# Mutating a nanobody against a methyltransferase domain

The target was a methyltransferase type 12 domain-containing protein from Alphaproteobacteria.

Target sequence: MRHYEACLDRHGDSHRGVDWPNPQDAETRYAVMLDLLAGGPDDASLLDVGCGAGHLLEHIRRHDRRIAYTGLDISPAFVELCRRKFPEQRFLCLDLLADDGLDTTFDYVVMNGVFTERVGLADAEMWDFFTRLVERAFDRCRLGIAFNVMSKHVDWERADLFHVSYDRMAEFVGRRLSRHYRFRADYGLYEFTTYVFRAPNTA

Starting nanobody: QVQLQESGGGLVQAGGSLRLSCAASGNISSFFLTGWYRQAPGKEREFVAGIILSIPVYADSVKGRFTISRDNAKNTVYLQMNSLKPEDTAVYYCAAAVKGLILDYWGQGTQVTVSS

Co-folded model of the target and the binder:
């Protein structure tokens, strides 16, 4: 909580609702991401891509979840912060898309809030970046991945955000990753979460 | 704290070339995005080119004419602009996102004017 407030102060006048504009919405997103692990092995390994200040890990600890967590961020400042906050946890400072990047696998990989803003990219360029990063994350998982994007099932789309239809997502995921996928859009936010599993998930 | 400083703007004839530079006060290899945006008079700021996690991306209007590159040792991003057209006239801004795709850092801008 105190660190969360410090992060808000560094970004305090942001019209974008900076990192955590509504703490309850952030907590909801963390819980939805962790649904990925339902029915999986005890002490499953989890890679948190774009871990930032480690708020997913704080959520994990607060709810006493037994997860073998590793955080990944390209920012040395965030990784150093996380290592100070959590000296017993593993944090990686690397570019997941680099050729000499991550050489290990995890049971699960999550990407929370990585694909929200478009930063002015045309649809084709944003889609190319999105699919490349998701495919790389899937290549690094043994069991499954989860990620969220803005929904096209909203009253209006924001030009600065990355909105994806369910049909477009299903076609991509089914063709390039796995036919064993699940969408979740029932948690009161303007996004949806996609879970993609390597094998049928009957739990 | 990241500071960005552009250079290399100026006046050039149509068909000519310019190279913009953006010097960063940080390790640019650790940025999620480093890129160029431009704003012509009376228009909204628009994306030109960027590097997202080692992937160069370009707006359709500049593909084939502009090339973005990064020199990590110099903490500098370059925009090589070839075959310039009068419609490329704008103020060009360097921008960076450190946390995901949130553009928190902007340079002051450099004017590029392409005369016919």

The target site combined helix residues, including P76, F78, E125, D128, F129 and R132, with loop residues, including I74, D95, L97, E117, V119 and L121. Numbering runs sequentially along each chain, without an antibody scheme.

All structures and outcomes here were computed and may not reflect real binding. Each step mutated the baseline, meaning the best design up to that point.

## Step 1: K99→R

K99, in the binder's CDR3, lay against target F78. With K99→R, the predicted association deteriorated. The variant could not be placed reliably on the target, so its contacts offered no explanation. Preserving the positive charge was apparently not enough.

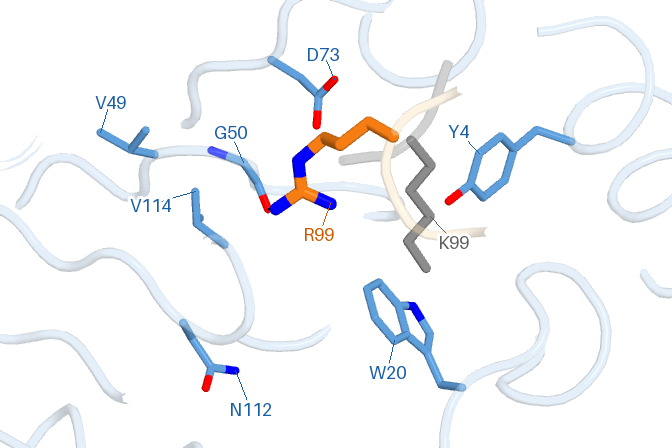
K99→R near target Y4, W20, G50 and D73, with the old side chain gray, the new one orange and target residues blue. Each close-up shows one of several predicted models, with close polar atoms joined by dashes; the discussion ignores those that don't recur across predictions.

## Step 2: S30→G

Binder S30, in CDR1, rested on target P76. Once S30→G was made, the modelled interaction was greatly strengthened, and this became the baseline. Glycine only grazed target I74, S75 and P76, while binder L53 lost contact with target D95. Removing the side chain may have relieved crowding or let the loop bend more comfortably.

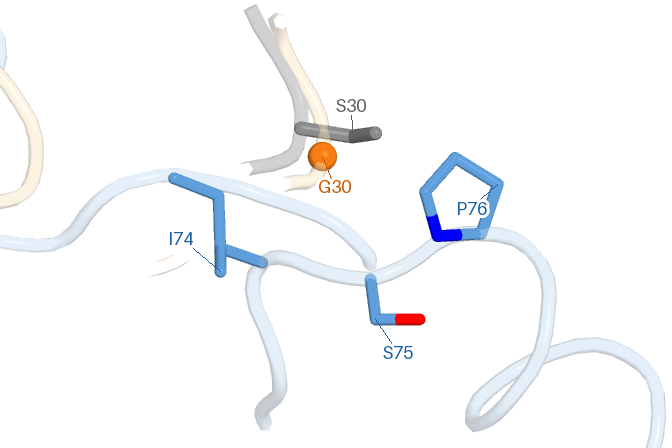
S30→G with target I74, S75 and P76.

## Step 3: L33→I

Binder L33, also in CDR1, now only brushed target V119. Predicted affinity following L33→I fell sharply, and no dependable binding arrangement emerged. So light a contact hardly explains the loss, though isoleucine's branch near the backbone may have disturbed the loop.

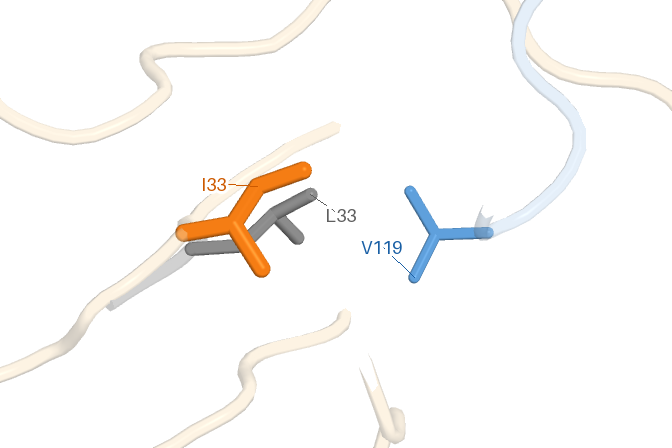
L33→I with target V119.

## Step 4: V57→I

Binder V57, in CDR2, touched target L121 and E125. Taken on its own, V57→I appeared to disfavor binding strongly in the model. Isoleucine kept E125 but lost L121, suggesting that its extra carbon spoiled the fit without adding a useful interaction.

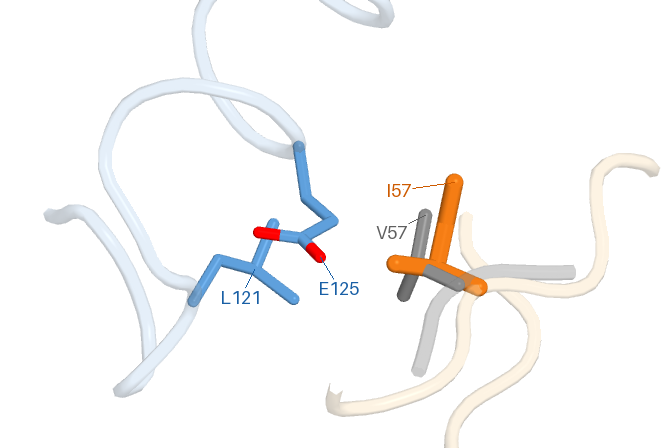
V57→I with target L121 and E125.

## Step 5: I55→L

Binder I55, in CDR2, sat against target L97 and R132. With I55→L, the predicted association improved, and the mutation joined the baseline. Leucine retained R132 and exchanged L97 for target F129. Branching farther from the backbone may have suited this surface better.

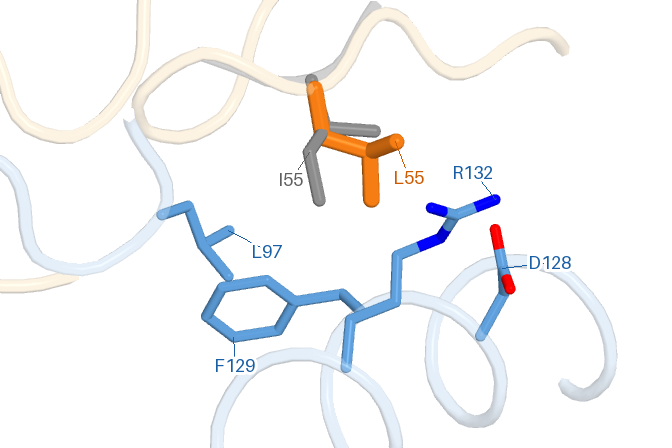
I55→L with target L97, D128, F129 and R132.

## Step 6: L101→T

Binder L101, in CDR3, spanned target E117, V119 and M126. Once L101→T was made, the computed interaction was severely undermined. Threonine hydrogen-bonded to E117 but reached neither V119 nor M126, although binder L33 settled against V119. The polar bond probably could not repay the lost hydrophobic contact.

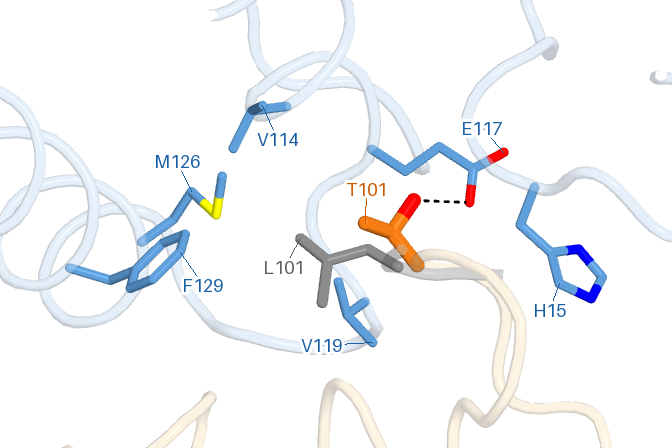
L101→T with target V114, E117, V119 and M126.

## Step 7: S54→R

Binder S54, in CDR2, hydrogen-bonded to target D95 through both its side chain and its backbone. Expected affinity following S54→R decreased greatly, and the complex had no trustworthy arrangement. Arginine can pair with aspartate, but was perhaps too long to preserve this close approach.

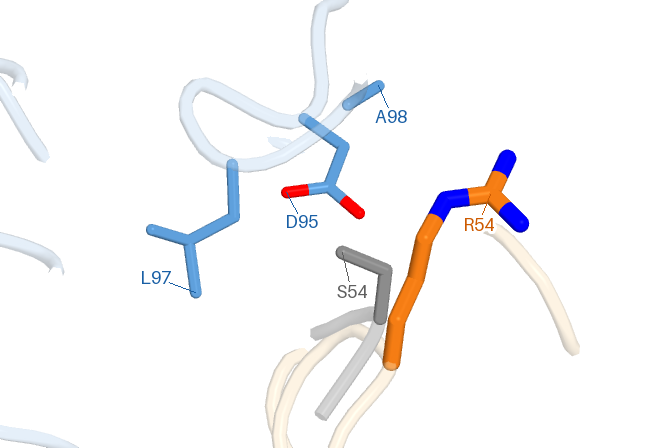
S54→R with target D95, L97 and A98.

## Step 8: I102→F

Binder I102, in CDR3, made only glancing contact with target R10. By itself, I102→F was predicted to disfavor binding. The ring lay against target E117, where a nonpolar group may have hindered hydration of the carboxylate.

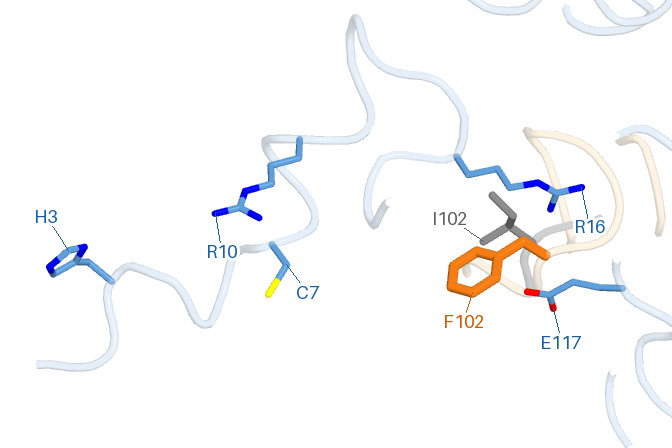
I102→F with target R10, R16 and E117.

## Step 9: L53→Y

Binder L53, in CDR2, nestled among target I74, L97, F129 and L133. With L53→Y, the modelled association deteriorated markedly. Tyrosine kept those neighbors and added target D95, while binder I102 gained contact with target E117. This hydrophobic pocket probably accommodated leucine better than a larger ring with a polar tip.

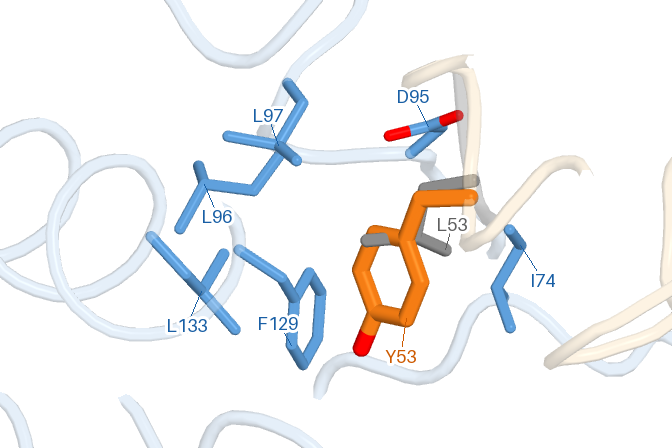
L53→Y with target I74, D95, L97, F129 and L133.

## Step 10: G30→V

Binder G30 skimmed target I74, S75 and P76. Once G30→V was made, the predicted interaction was greatly weakened. Valine pressed against I74 and P76, and elsewhere binder K99 lost target F78 while binder I102 gained target E117. Since glycine outperformed both serine and valine, this position seemed to need clearance or backbone freedom.

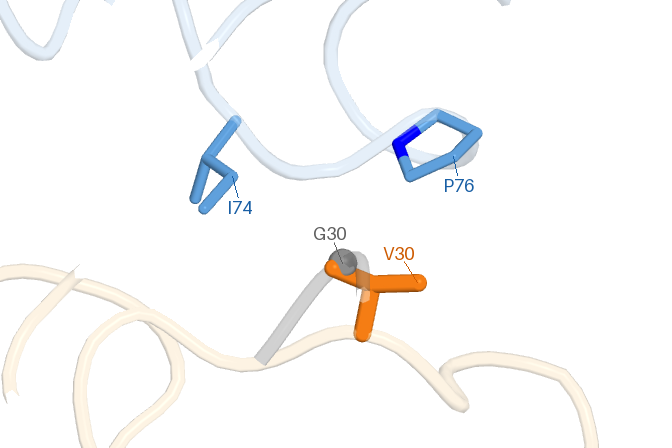
G30→V with target I74 and P76.

## Step 11: V98→R

Binder V98, in CDR3, lay just within reach of target S75. Computed affinity following V98→R dropped steeply. Arginine contacted target S75 and F78, and the nanobody shifted on the target. Accommodating the long side chain may have compromised the wider fit.

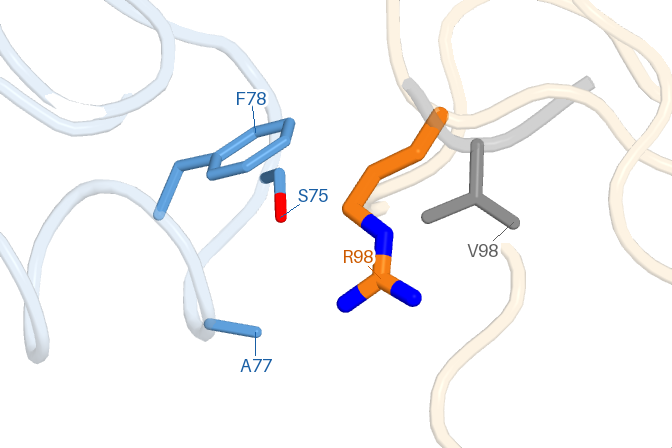
V98→R with target S75, A77 and F78.

## Step 12: S54→D

Binder S54 still made its hydrogen bonds to target D95. Taken alone, S54→D was expected to disfavor binding strongly. The model could not position this variant with confidence, but repulsion from D95 was plausible. With both charges faring badly, serine's small, neutral side chain seemed the better match.

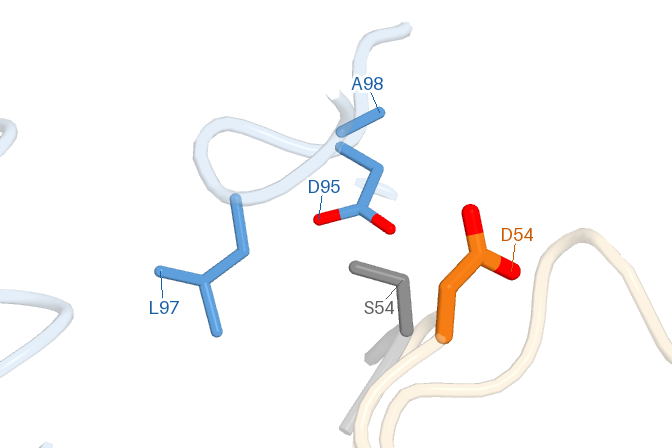
S54→D laid onto the earlier design's pose, with target D95, L97 and A98.

## Step 13: V57→Y

Binder V57 remained against target L121 and E125. With V57→Y, the predicted association improved, giving a new baseline. Tyrosine kept both contacts, extended to target D128 and F129, and hydrogen-bonded to D128 and the F129 backbone. Binder L55 traded target F129 for L97, and binder L33 closed on target V119. Unlike isoleucine, tyrosine offered a polar tip that probably anchored it to the helix.

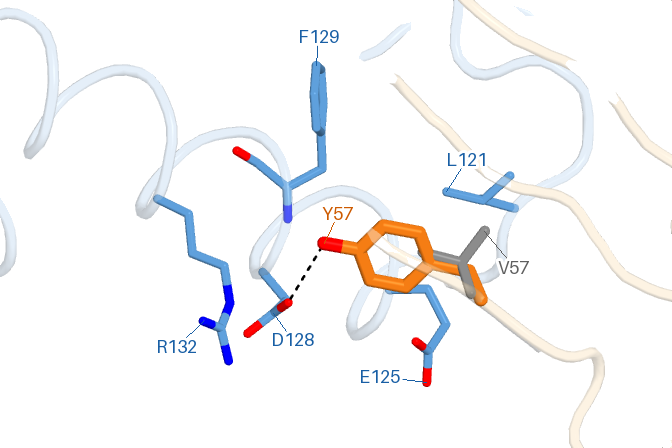
V57→Y with target L121, E125, D128 and F129.

## Step 14: L101→K

Binder L101 still covered target E117, V119 and M126. Once L101→K was made, the modelled interaction was much weaker. Lysine merely grazed target G113 and E117, forming no salt bridge. The nanobody shifted: its L103 left target V119, its L53 gained target L133, and its K99 hydrogen-bonded to the backbone of target G50. As with threonine, losing leucine's hydrophobic contacts was the likely cost.

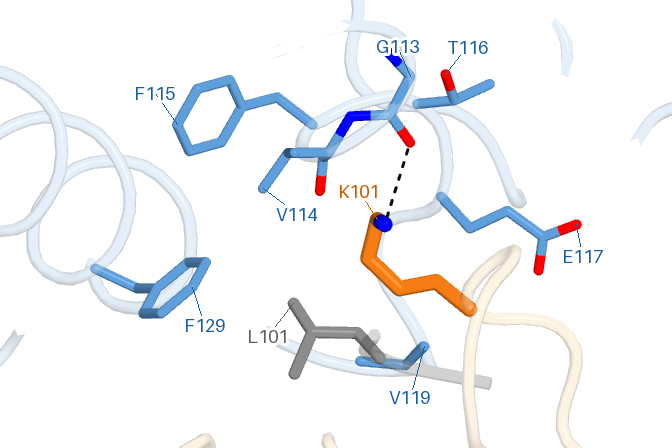
L101→K with target G113, E117 and V119.

## Step 15: Y57→F

Binder Y57 touched target L121, E125, D128 and F129, hydrogen-bonding to the last two. Predicted affinity following Y57→F decreased sharply. Phenylalanine retained only E125 and F129, without hydrogen bonds. Binder L53 lost target F129, and binder L101 exchanged target E117 for F129. Because only the hydroxyl had been removed, the result suggested that tyrosine's advantage depended on that group.

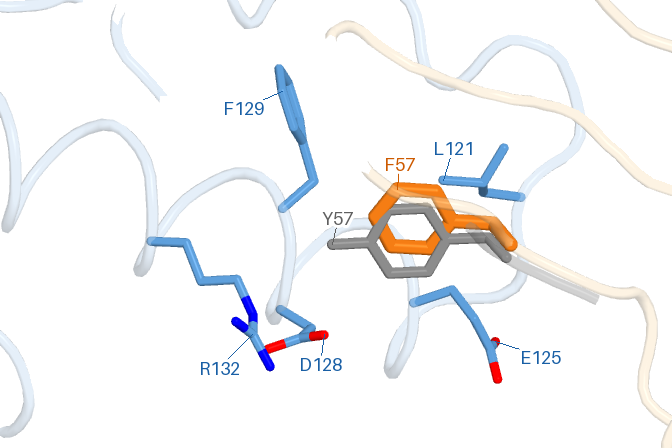
Y57→F with target L121, E125, D128 and F129.

## The final design

The best design carried S30→G, I55→L and V57→Y. It was predicted to bind far better than the starting nanobody, with a confidently modelled interface.

Final sequence: QVQLQESGGGLVQAGGSLRLSCAASGNISGFFLTGWYRQAPGKEREFVAGIILSLPYYADSVKGRFTISRDNAKNTVYLQMNSLKPEDTAVYYCAAAVKGLILDYWGQGTQVTVSS

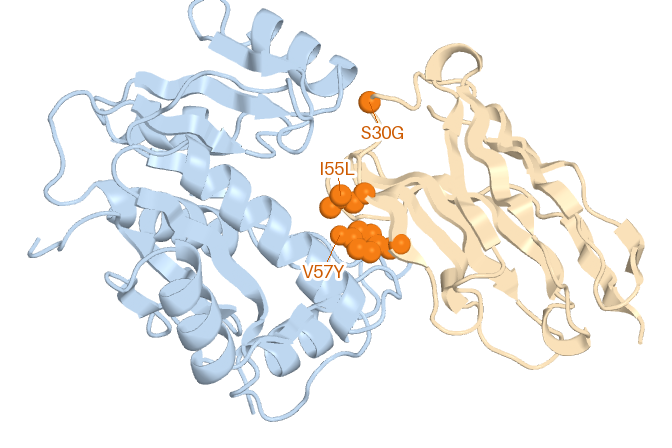
The final complex, with the target pale blue, the binder pale orange and side chains that differ from the start as orange spheres.

## What this target wants from a binder

The predictions favored a largely hydrophobic interface secured by well-placed hydrogen bonds. In the binder's CDR2, that meant leucine at 53 against target I74, L97 and F129, and leucine at 55 against target L97 and R132. Small, neutral S54 suited target D95, with its backbone bond persisting in the final model. Position 57 favored tyrosine, whose hydroxyl could reach the target helix at D128 and F129.

Elsewhere, the predictions favored glycine at binder position 30, beside target P76, and leucine at 101, across target E117, V119 and M126. Binder L33 near target V119 and K99 on target F78 did not tolerate the conservative replacements tried. Binder F32, Y37, F47, I52 and L103 added contacts, and binder K63 formed a salt bridge with target E125, but none was mutated.

The changes to avoid, by these predictions, were serine or valine at 30, added bulk at 53, 98 or 102, either charge at 54, isoleucine or phenylalanine at 57, and polar replacements at 101. Additional contact alone did not reliably improve predicted binding.